# Designing a nanobody against the C-terminal RCK domain of TrkA

Our target is the C-terminal RCK domain of TrkA, a protein of the Trk potassium uptake system in Escherichia coli O6:H1.

Its sequence is: LQVVNFAEGKVSLAVVKAYYGGPLIGNALSTMREHMPHIDTRVAAIFRHDRPIRPQGSTIVEAGDEVFFIAASQHIRAVMSELQR

Our binder is a 121-residue nanobody, which starts as: EVQLVESGGRLVRTGGSLRLSCAASGDLSGVVVVGWFRQAPGKEREVVAEIFDVGGSTWHADFVKGRFTISRDNAKNTVYLQMNSLKPEDTAVYYCAALQVLTPRSLYKHWGQGTQVTVSS

The two are predicted to dock like this:
């Protein structure tokens, strides 16, 4: 689990692994704000089968994907907790 | 490999404006953030502004808010820094940098060669 900071410590990049049955699976990225409206985050990169996928609004996360998120550093743990629920 | 080339730095007068460009080329897969940094002689390098690849969200350091704006032209793979109301303390070499995620454990930061901005009274 890796957290990288930007903007003089105000923005963080973190990674979570998408779980079968978890909140990341089965919905296009463009709908994330609608079903997780309490968090402000962006998907920055996805790795699938050890290859990067540039995320787009139409991208659907699959089980086993490693998903990189950007959020305000003060909220990064809460965002990670929600995405791993 | 990611290659970044800055351009647009020059001498300008106090109160003037300048637009810097950072042209990106190579395999841009996994680039997540592009930023502008600056370094004045005898000082540590500092972040000026950052733009995220997905969504285009931006961040600007407090010392440039209202004066500088980072932006992106996806068709040209180019990130810009619009610099207005320039002051002598903005004099520095400006660098663009890109953070690339190559694997879940490998993050690479790529730097350009820099472009000199000089603000005279």
């Amino acid at each position: 689990l890796q957290v990288v900071n930007f903007a003089e410590g105000k923005v963080s990049l973190a990674v979570v692994k998408a779980y079968y049955g978890g909140p990341l699976i089965g919905n296009a990225l463009s709908t994330m704000r609608e079903h997780m409206p309490h968090i402000d985050t962006r998907v920055a990169a996805i790795f699938r089968h050890d290859r990067p996928i540039r995320p787009q609004g139409s991208t659907i996360v699959e089980a086993g994907d490693e998903v990189f998120f950007i959020a305000a550093s003060q909220h990064i743990r809460a965002v990670m907790s929600e995405l791993q629920r | 490999e990611v290659q970044l080339v800055e351009s647009g730095g020059r001498l300008v007068r106090t109160g003037g404006s300048l637009r810097l460009s950072c042209a990106a080329s190579g395999d841009l897969s996994g680039v997540v953030v592009v930023g502008w940094f600056r370094q004045a002689p005898g000082k540590e390098r500092e972040v000026v502004a950052e733009i995220f690849d997905v969504g285009g969200s931006t961040w600007h350091a407090d010392f440039v808010k209202g004066r500088f704006t980072i932006s992106r032209d996806n068709a040209k793979n180019t990130v810009y820094l619009q610099m207005n109301s320039l002051k002598p303390e903005d004099t520095a070499v400006y660098y663009c940098a890109a953070l690339q995620v190559l694997t879940p454990r490998s993050l690479y930061k790529h730097w350009g060669q820099g472009t000199q901005v000089t603000v005279s009274s």

The site lies mostly on the target's strands, which present Phe6, Phe47 and Phe68 among aliphatic residues such as Val11, Leu13 and Ile70. The target's charges include Arg42 and Glu66 on strands, and Glu8 and Arg54 in loops.

Numbering is sequential along each chain, with no antibody scheme. Every structure and binding effect here is computed, and none has been tested experimentally. Each trial modifies the best design so far, which we call the baseline.

Trial 1. With Val101 to Ile and Tyr108 to Glu installed in CDR3, the nanobody is predicted to bind about equally well. Isoleucine rests against target Phe47 and Phe68 just as valine does, and neither residue at position 108 makes a lasting contact. We keep the starting design.

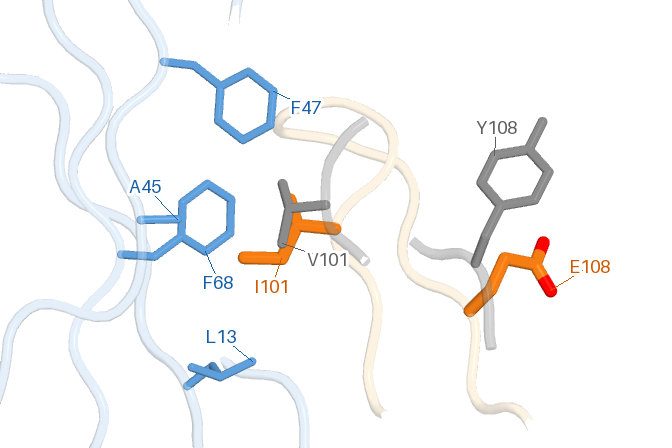
Val101 to Ile and Tyr108 to Glu with target Leu13, Phe47 and Phe68; old side chains are gray, new ones orange and target residues blue. In every panel, a dashed line is a polar contact in that particular model; the text goes by what most predictions agree on, which may be fewer bonds.

Trial 2. Next come Ser29 to Leu, Gly55 to Asp and Val101 to Ile, and predicted affinity improves greatly. In CDR1, serine only grazes target Pro52, whereas leucine lies against both Pro52 and Arg54. In CDR2, Asp55 adds a salt bridge to target Arg42, while Ile101 keeps the same partners. The added nonpolar surface and charge pairing probably matter most, though neither is tested alone. This becomes the baseline.

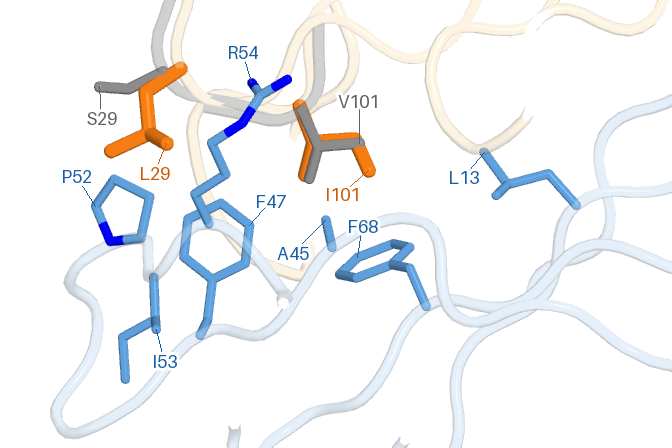
Val101 to Ile and Ser29 to Leu, with target Phe47, Pro52, Arg54 and Phe68.

Trial 3. The variant with Ile101 to Gly and Pro104 to Phe, set against the baseline, is a weaker predicted binder. Both original residues lean on target Phe47 and Phe68. Glycine hardly reaches those rings, Phe104 finds no steady partner, and the nanobody shifts. CDR3 may lose both bulk at 101 and stiffness.

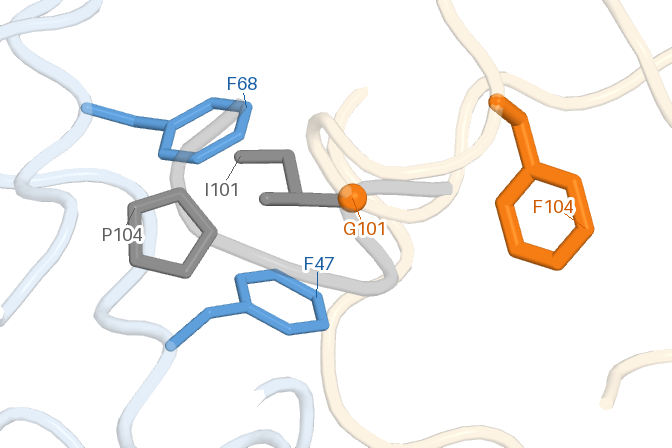
Ile101 to Gly and Pro104 to Phe with target Phe47 and Phe68, the old binder overlaid on the new pose.

Trial 4. Where do Val33 to Ile, Asp55 to Ile and Thr103 to Ser leave us? Modeled affinity is diminished. Ile55 still touches target Arg42 but cannot form the salt bridge, and binder Val54 loses target Arg42 and Ile70. Positions 33 and 103 keep their partners, so the missing charge is a plausible cause.

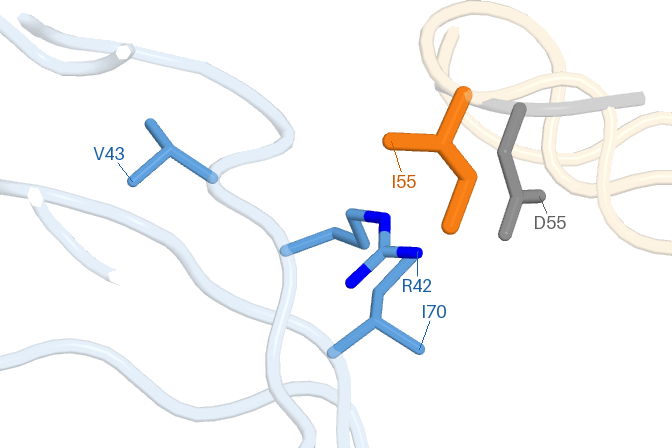
Asp55 to Ile, with target Arg42, Val43 and Ile70.

Trial 5. In terms of predicted binding, Val33 to Leu with Phe52 to Tyr is a large step backward. In the baseline, both residues meet target Phe6, and Phe52 also meets target Val11. The variant cannot be placed reliably, so crowding by leucine or the added hydroxyl is only a guess.

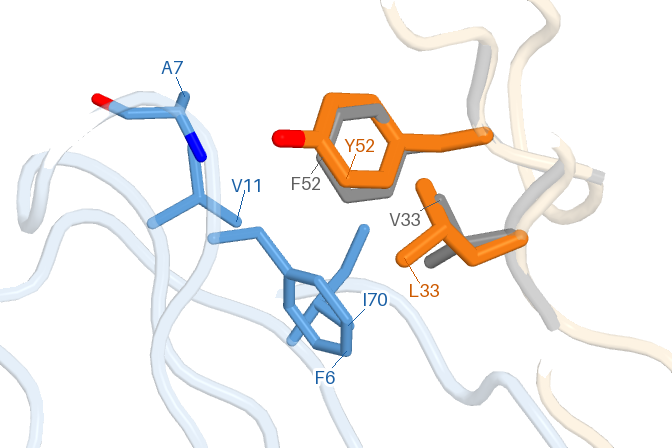
Val33 to Leu and Phe52 to Tyr, overlaid on the earlier pose, with target Phe6 and Val11.

Trial 6. The computed affinity conferred by Phe52 to Lys, Trp59 to Leu and Arg105 to Ser trails the baseline's. As the pose shifts, position 52 leaves target Phe6 and Val11 for Ile70, and position 59 leaves target Ala7 and Glu8 for Lys10, Val11 and Ala72. Serine forfeits salt bridges to target Asp50 and Glu66. The new contacts apparently fail to compensate.

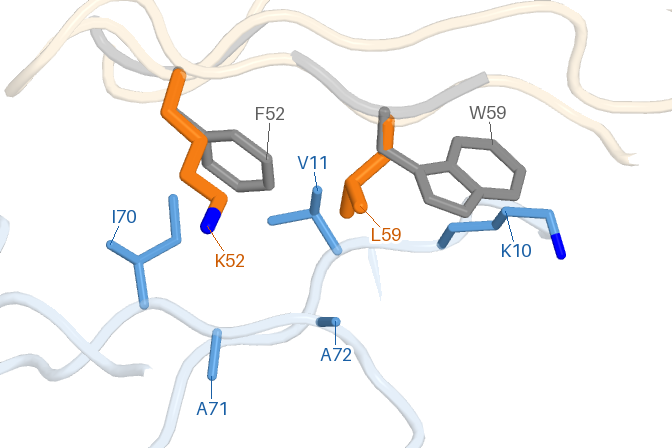
Phe52 to Lys and Trp59 to Leu with target Lys10, Val11 and Ile70, the old binder overlaid on the new pose.

Trial 7. With Val33 to Glu, Ile101 to Trp and Leu102 to Tyr installed, we expect a far inferior binder. No dependable pose emerges to explain it. A charge beside target Phe6 could be costly, as could a bulky ring where isoleucine fits against target Phe47 and Phe68.

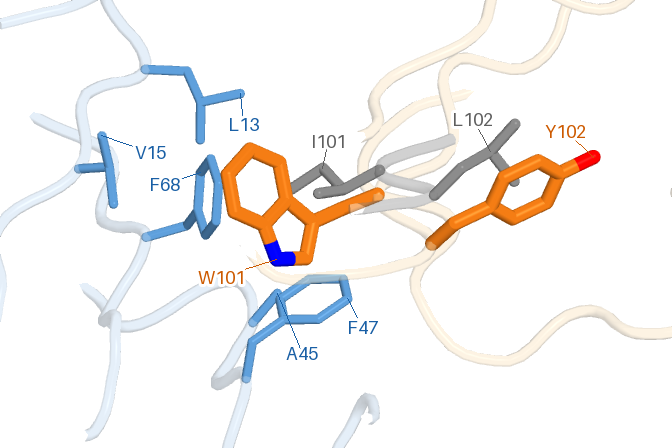
Ile101 to Trp and Leu102 to Tyr, overlaid on the earlier pose, with target Phe47 and Phe68.

Trial 8. Now we have Leu99 to Ile, Ile101 to Met and Leu102 to Asp, and predicted affinity worsens. Position 99 stays on target Phe6, and position 102 still skims target Phe47. Methionine keeps target Phe68 but trades Phe47 for Ala45 and Pro52, perhaps a poorer fit for a more flexible chain.

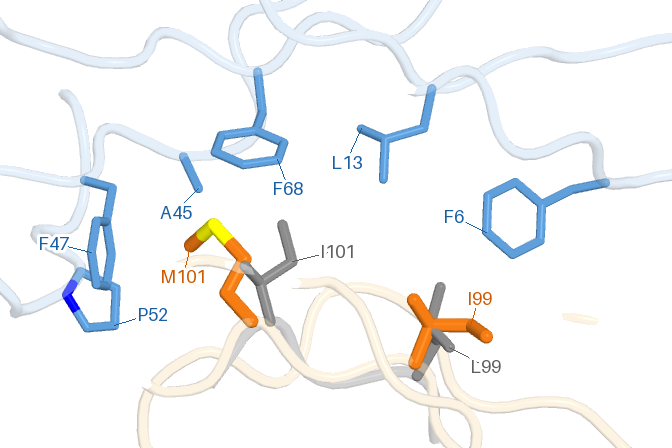
Leu99 to Ile and Ile101 to Met, with target Phe6, Ala45, Pro52 and Phe68.

Trial 9. The variant with Leu29 to Phe, Val33 to Ile and Thr103 to Asn is modeled as weaker than the baseline. Phe29 keeps target Pro52 but loses Arg54, Ile33 adds target Ile70, and position 103 stays peripheral. The pose shifts, breaking binder Glu50's hydrogen bond to the backbone of target Ala7 and lifting binder Phe52 off target Phe6 and Val11, which may explain the loss.

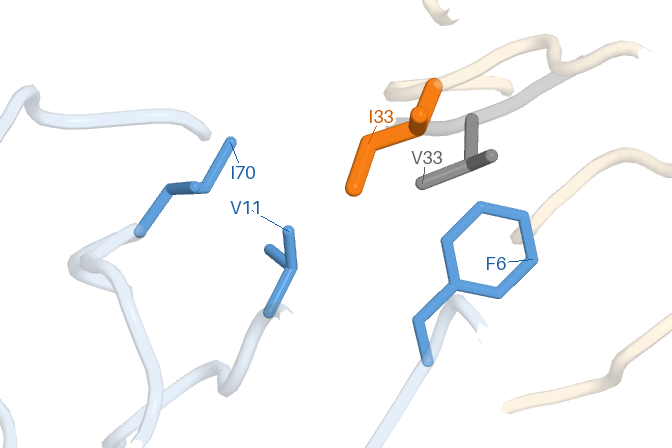
Val33 to Ile, with target Phe6, Val11 and Ile70.

Trial 10. Where do Leu29 to Phe, Leu99 to Phe and Leu102 to Val leave us? Predicted affinity is improved. This time Phe29 keeps target Pro52 and Arg54 and adds Phe47 and Ile53. Phe99 brings a ring against target Phe6, while Val102 remains marginal. Binder Ile101 and Leu107 also gain target Leu13, so broader nonpolar contact is a likely reason. All three substitutions enter the baseline.

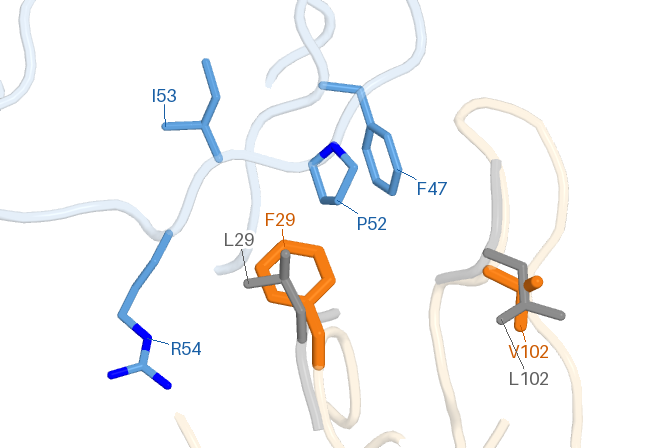
Leu29 to Phe and Leu102 to Val, with target Phe47, Pro52, Ile53 and Arg54.

Trial 11. In terms of modeled binding, Glu50 to Tyr, Val102 to Ser and Leu107 to Trp are a major setback. Tyr50 loses target Phe6 and the hydrogen bond to Ala7, Trp107 exchanges target Leu13 for Gln2 and Phe68, and position 102 changes little. The nanobody moves, and its Phe29 and Phe52 shed contacts, suggesting that the larger rings do not fit the original pose.

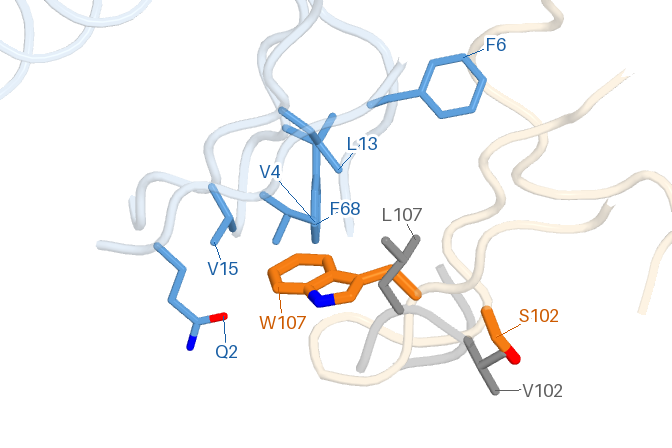
Val102 to Ser and Leu107 to Trp, with target Gln2, Val4, Leu13 and Phe68.

Trial 12. The predicted affinity conferred by Phe29 to Tyr, Glu50 to Asp and Phe99 to Lys falls far below the baseline's. Without a trustworthy pose, we can only speculate. The shorter aspartate may not reach the backbone of target Ala7, and lysine would put a charge against target Phe6.

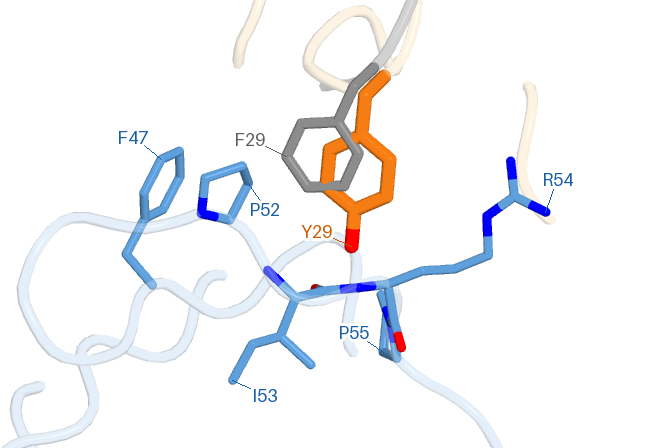
Phe29 to Tyr, overlaid on the earlier pose, with target Phe47, Pro52 and Arg54.

Trial 13. With Phe29 to Leu and Trp59 to His installed, we expect a superior binder. Leucine gives up target Phe47 but holds Pro52, Ile53 and Arg54. Histidine keeps tryptophan's contacts with target Ala7 and Glu8 and adds a hydrogen bond to that glutamate. This bond may drive the gain, even though binder Asp62 now brings a like charge nearby. We carry both substitutions forward.

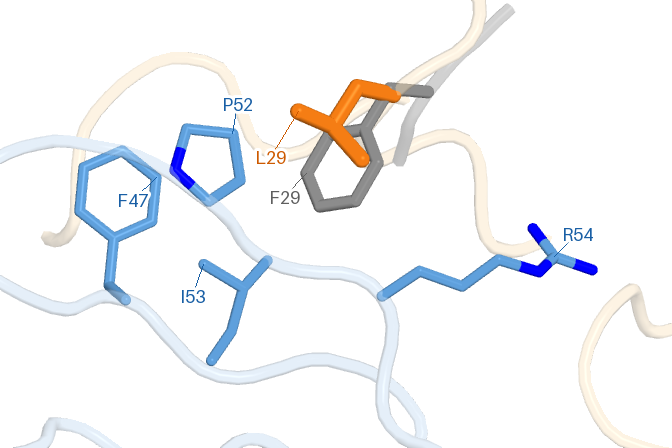
Phe29 to Leu, with target Phe47, Pro52, Ile53 and Arg54.

Trial 14. We turn to Leu29 to Ile, Val32 to Ser and Asp53 to Glu, and computed affinity worsens sharply. Ile29 retains only target Pro52, and position 32 makes little contact either way. Glu53 loses aspartate's salt bridge to target Arg54 despite having the same charge, so side-chain geometry seems to matter here.

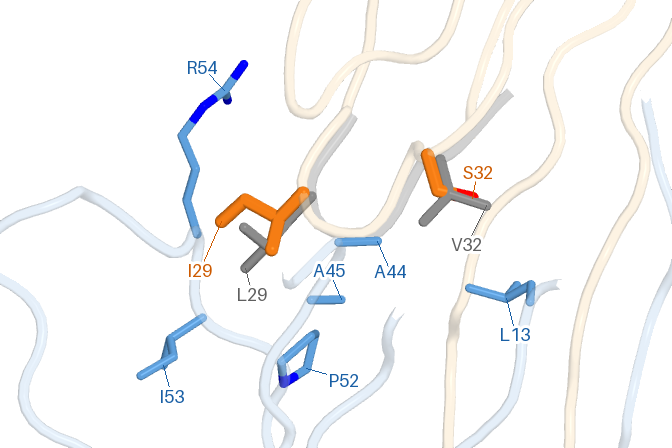
Leu29 to Ile and Val32 to Ser, with target Leu13, Ala44, Pro52 and Arg54.

Trial 15. The variant with Asp53 to Asn and Phe99 to Tyr, set against the baseline, is a much weaker predicted binder. Asparagine removes the charge that pairs with target Arg54, and tyrosine adds a hydroxyl to the ring that meets target Phe6. Either could hurt, but the pose is too uncertain to tell.

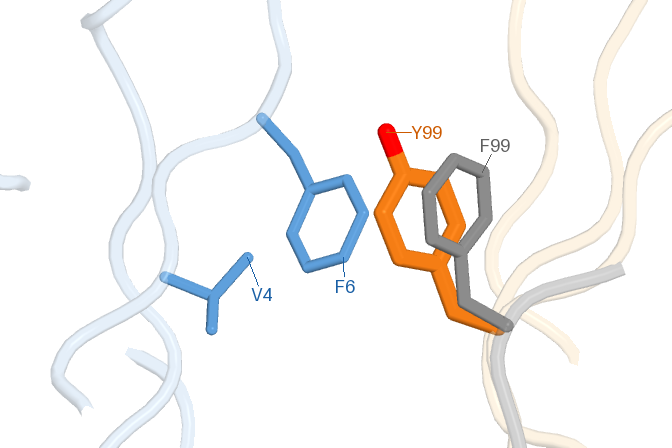
Phe99 to Tyr, overlaid on the earlier pose, with target Val4 and Phe6.

Trial 16. Where do Val54 to Ala and Thr103 to Ser leave us? Modeled affinity is roughly retained. Alanine only brushes target Arg42 and Ala44, where valine sits snugly, and position 103 remains peripheral. Binder Phe52 gains target Ile70, which may offset the loss. The baseline stays as it is.

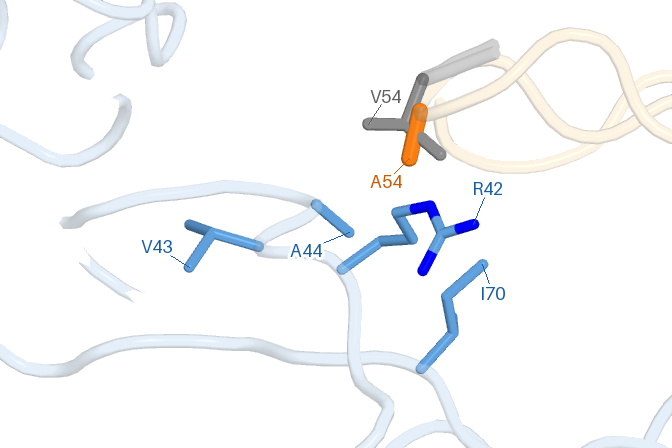
Val54 to Ala, with target Arg42, Ala44 and Ile70.

Trial 17. In terms of predicted binding, Val54 to Asp, Phe99 to Leu and Arg105 to Thr are a long step backward. Asp54 gains a salt bridge to target Arg42, and Leu99 still meets target Phe6. However, Thr105 cannot keep the bridge to target Glu66, and binder Leu107 leaves target Val4 and Leu13. These CDR3 losses may outweigh the new charge pair.

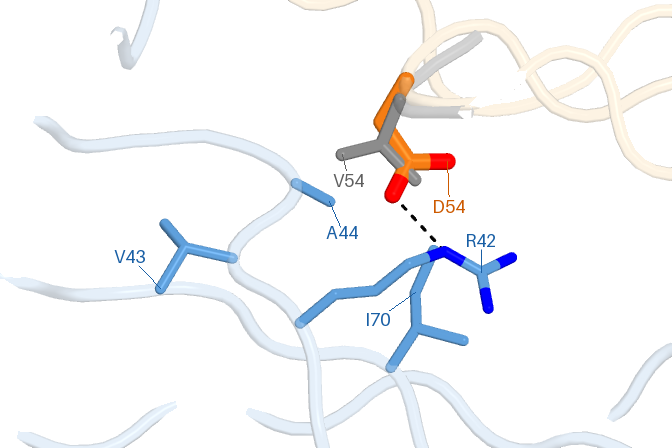
Val54 to Asp, with target Arg42, Ala44 and Ile70.

Trial 18. The expected affinity conferred by Phe52 to Pro, Asp53 to Lys and Ile101 to Ala trails the baseline's by a wide margin. Proline trades target Phe6 and Val11 for Ile70, while alanine still reaches target Phe47 and Phe68. Lysine loses the salt bridge to target Arg54 and may be repelled by it.

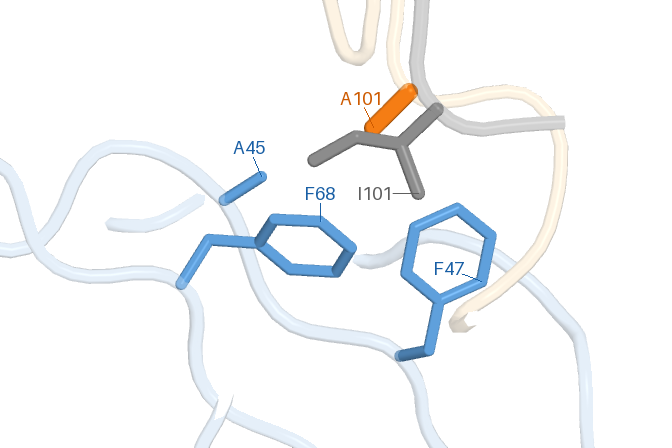
Ile101 to Ala, with target Ala45, Phe47 and Phe68.

Trial 19. With Asp53 to Tyr, His59 to Met and Pro104 to Lys installed, the predicted binder is far inferior. Tyrosine loses the bridge to target Arg54, methionine touches target Glu8 without the hydrogen bond, and lysine abandons target Phe47 and Glu66. All three losses could contribute.

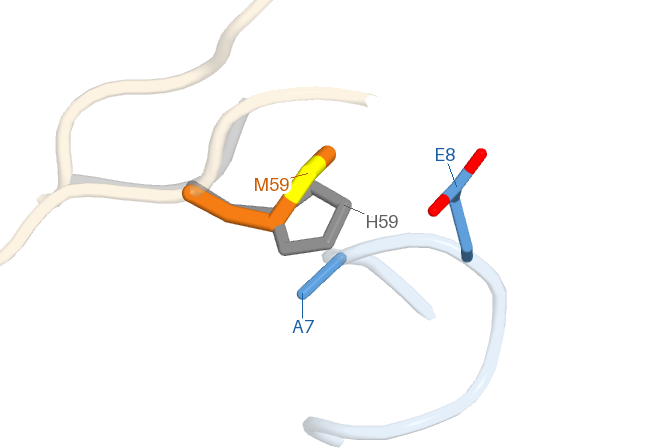
His59 to Met, with target Ala7 and Glu8.

The best design overall comes from trial 13: EVQLVESGGRLVRTGGSLRLSCAASGDLLGVVVVGWFRQAPGKEREVVAEIFDVDGSTHHADFVKGRFTISRDNAKNTVYLQMNSLKPEDTAVYYCAAFQIVTPRSLYKHWGQGTQVTVSS

Relative to the start, it carries Ser29 to Leu, Gly55 to Asp, Trp59 to His, Leu99 to Phe, Val101 to Ile and Leu102 to Val. It is predicted to bind far better, with moderate confidence in the modeled interface.

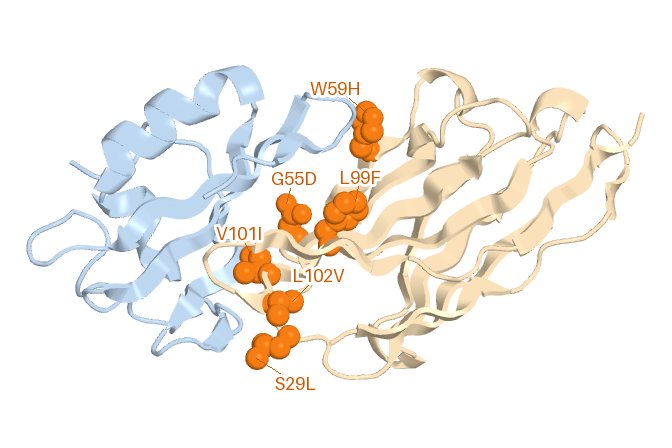
The final complex, with the target pale blue, the binder pale orange and side chains that differ from the start as orange spheres.

So what does this target want? The substitutions come in groups, so each preference is an inference. The predictions favor nonpolar cover for the target's rings: binder Val33, Phe52 and Phe99 around target Phe6, binder Ile101 on target Phe47 and Phe68, and binder Pro104 alongside. They also favor leucine or phenylalanine at binder position 29 against target Pro52, and binder Leu107 against target Val4 and Leu13.

Around that core, they favor matched polar partners. Binder Asp53, Asp55 and Arg105 pair with target Arg54, Arg42 and Glu66, respectively, while binder Glu50 and His59 hydrogen-bond to target Ala7 and Glu8. Binder positions 54 and 103 appear to tolerate trimming. The predictions argue against replacing binder Asp53, even with glutamate, against charges at binder positions 33, 52 and 99, and against bulky rings at 50, 101 and 107.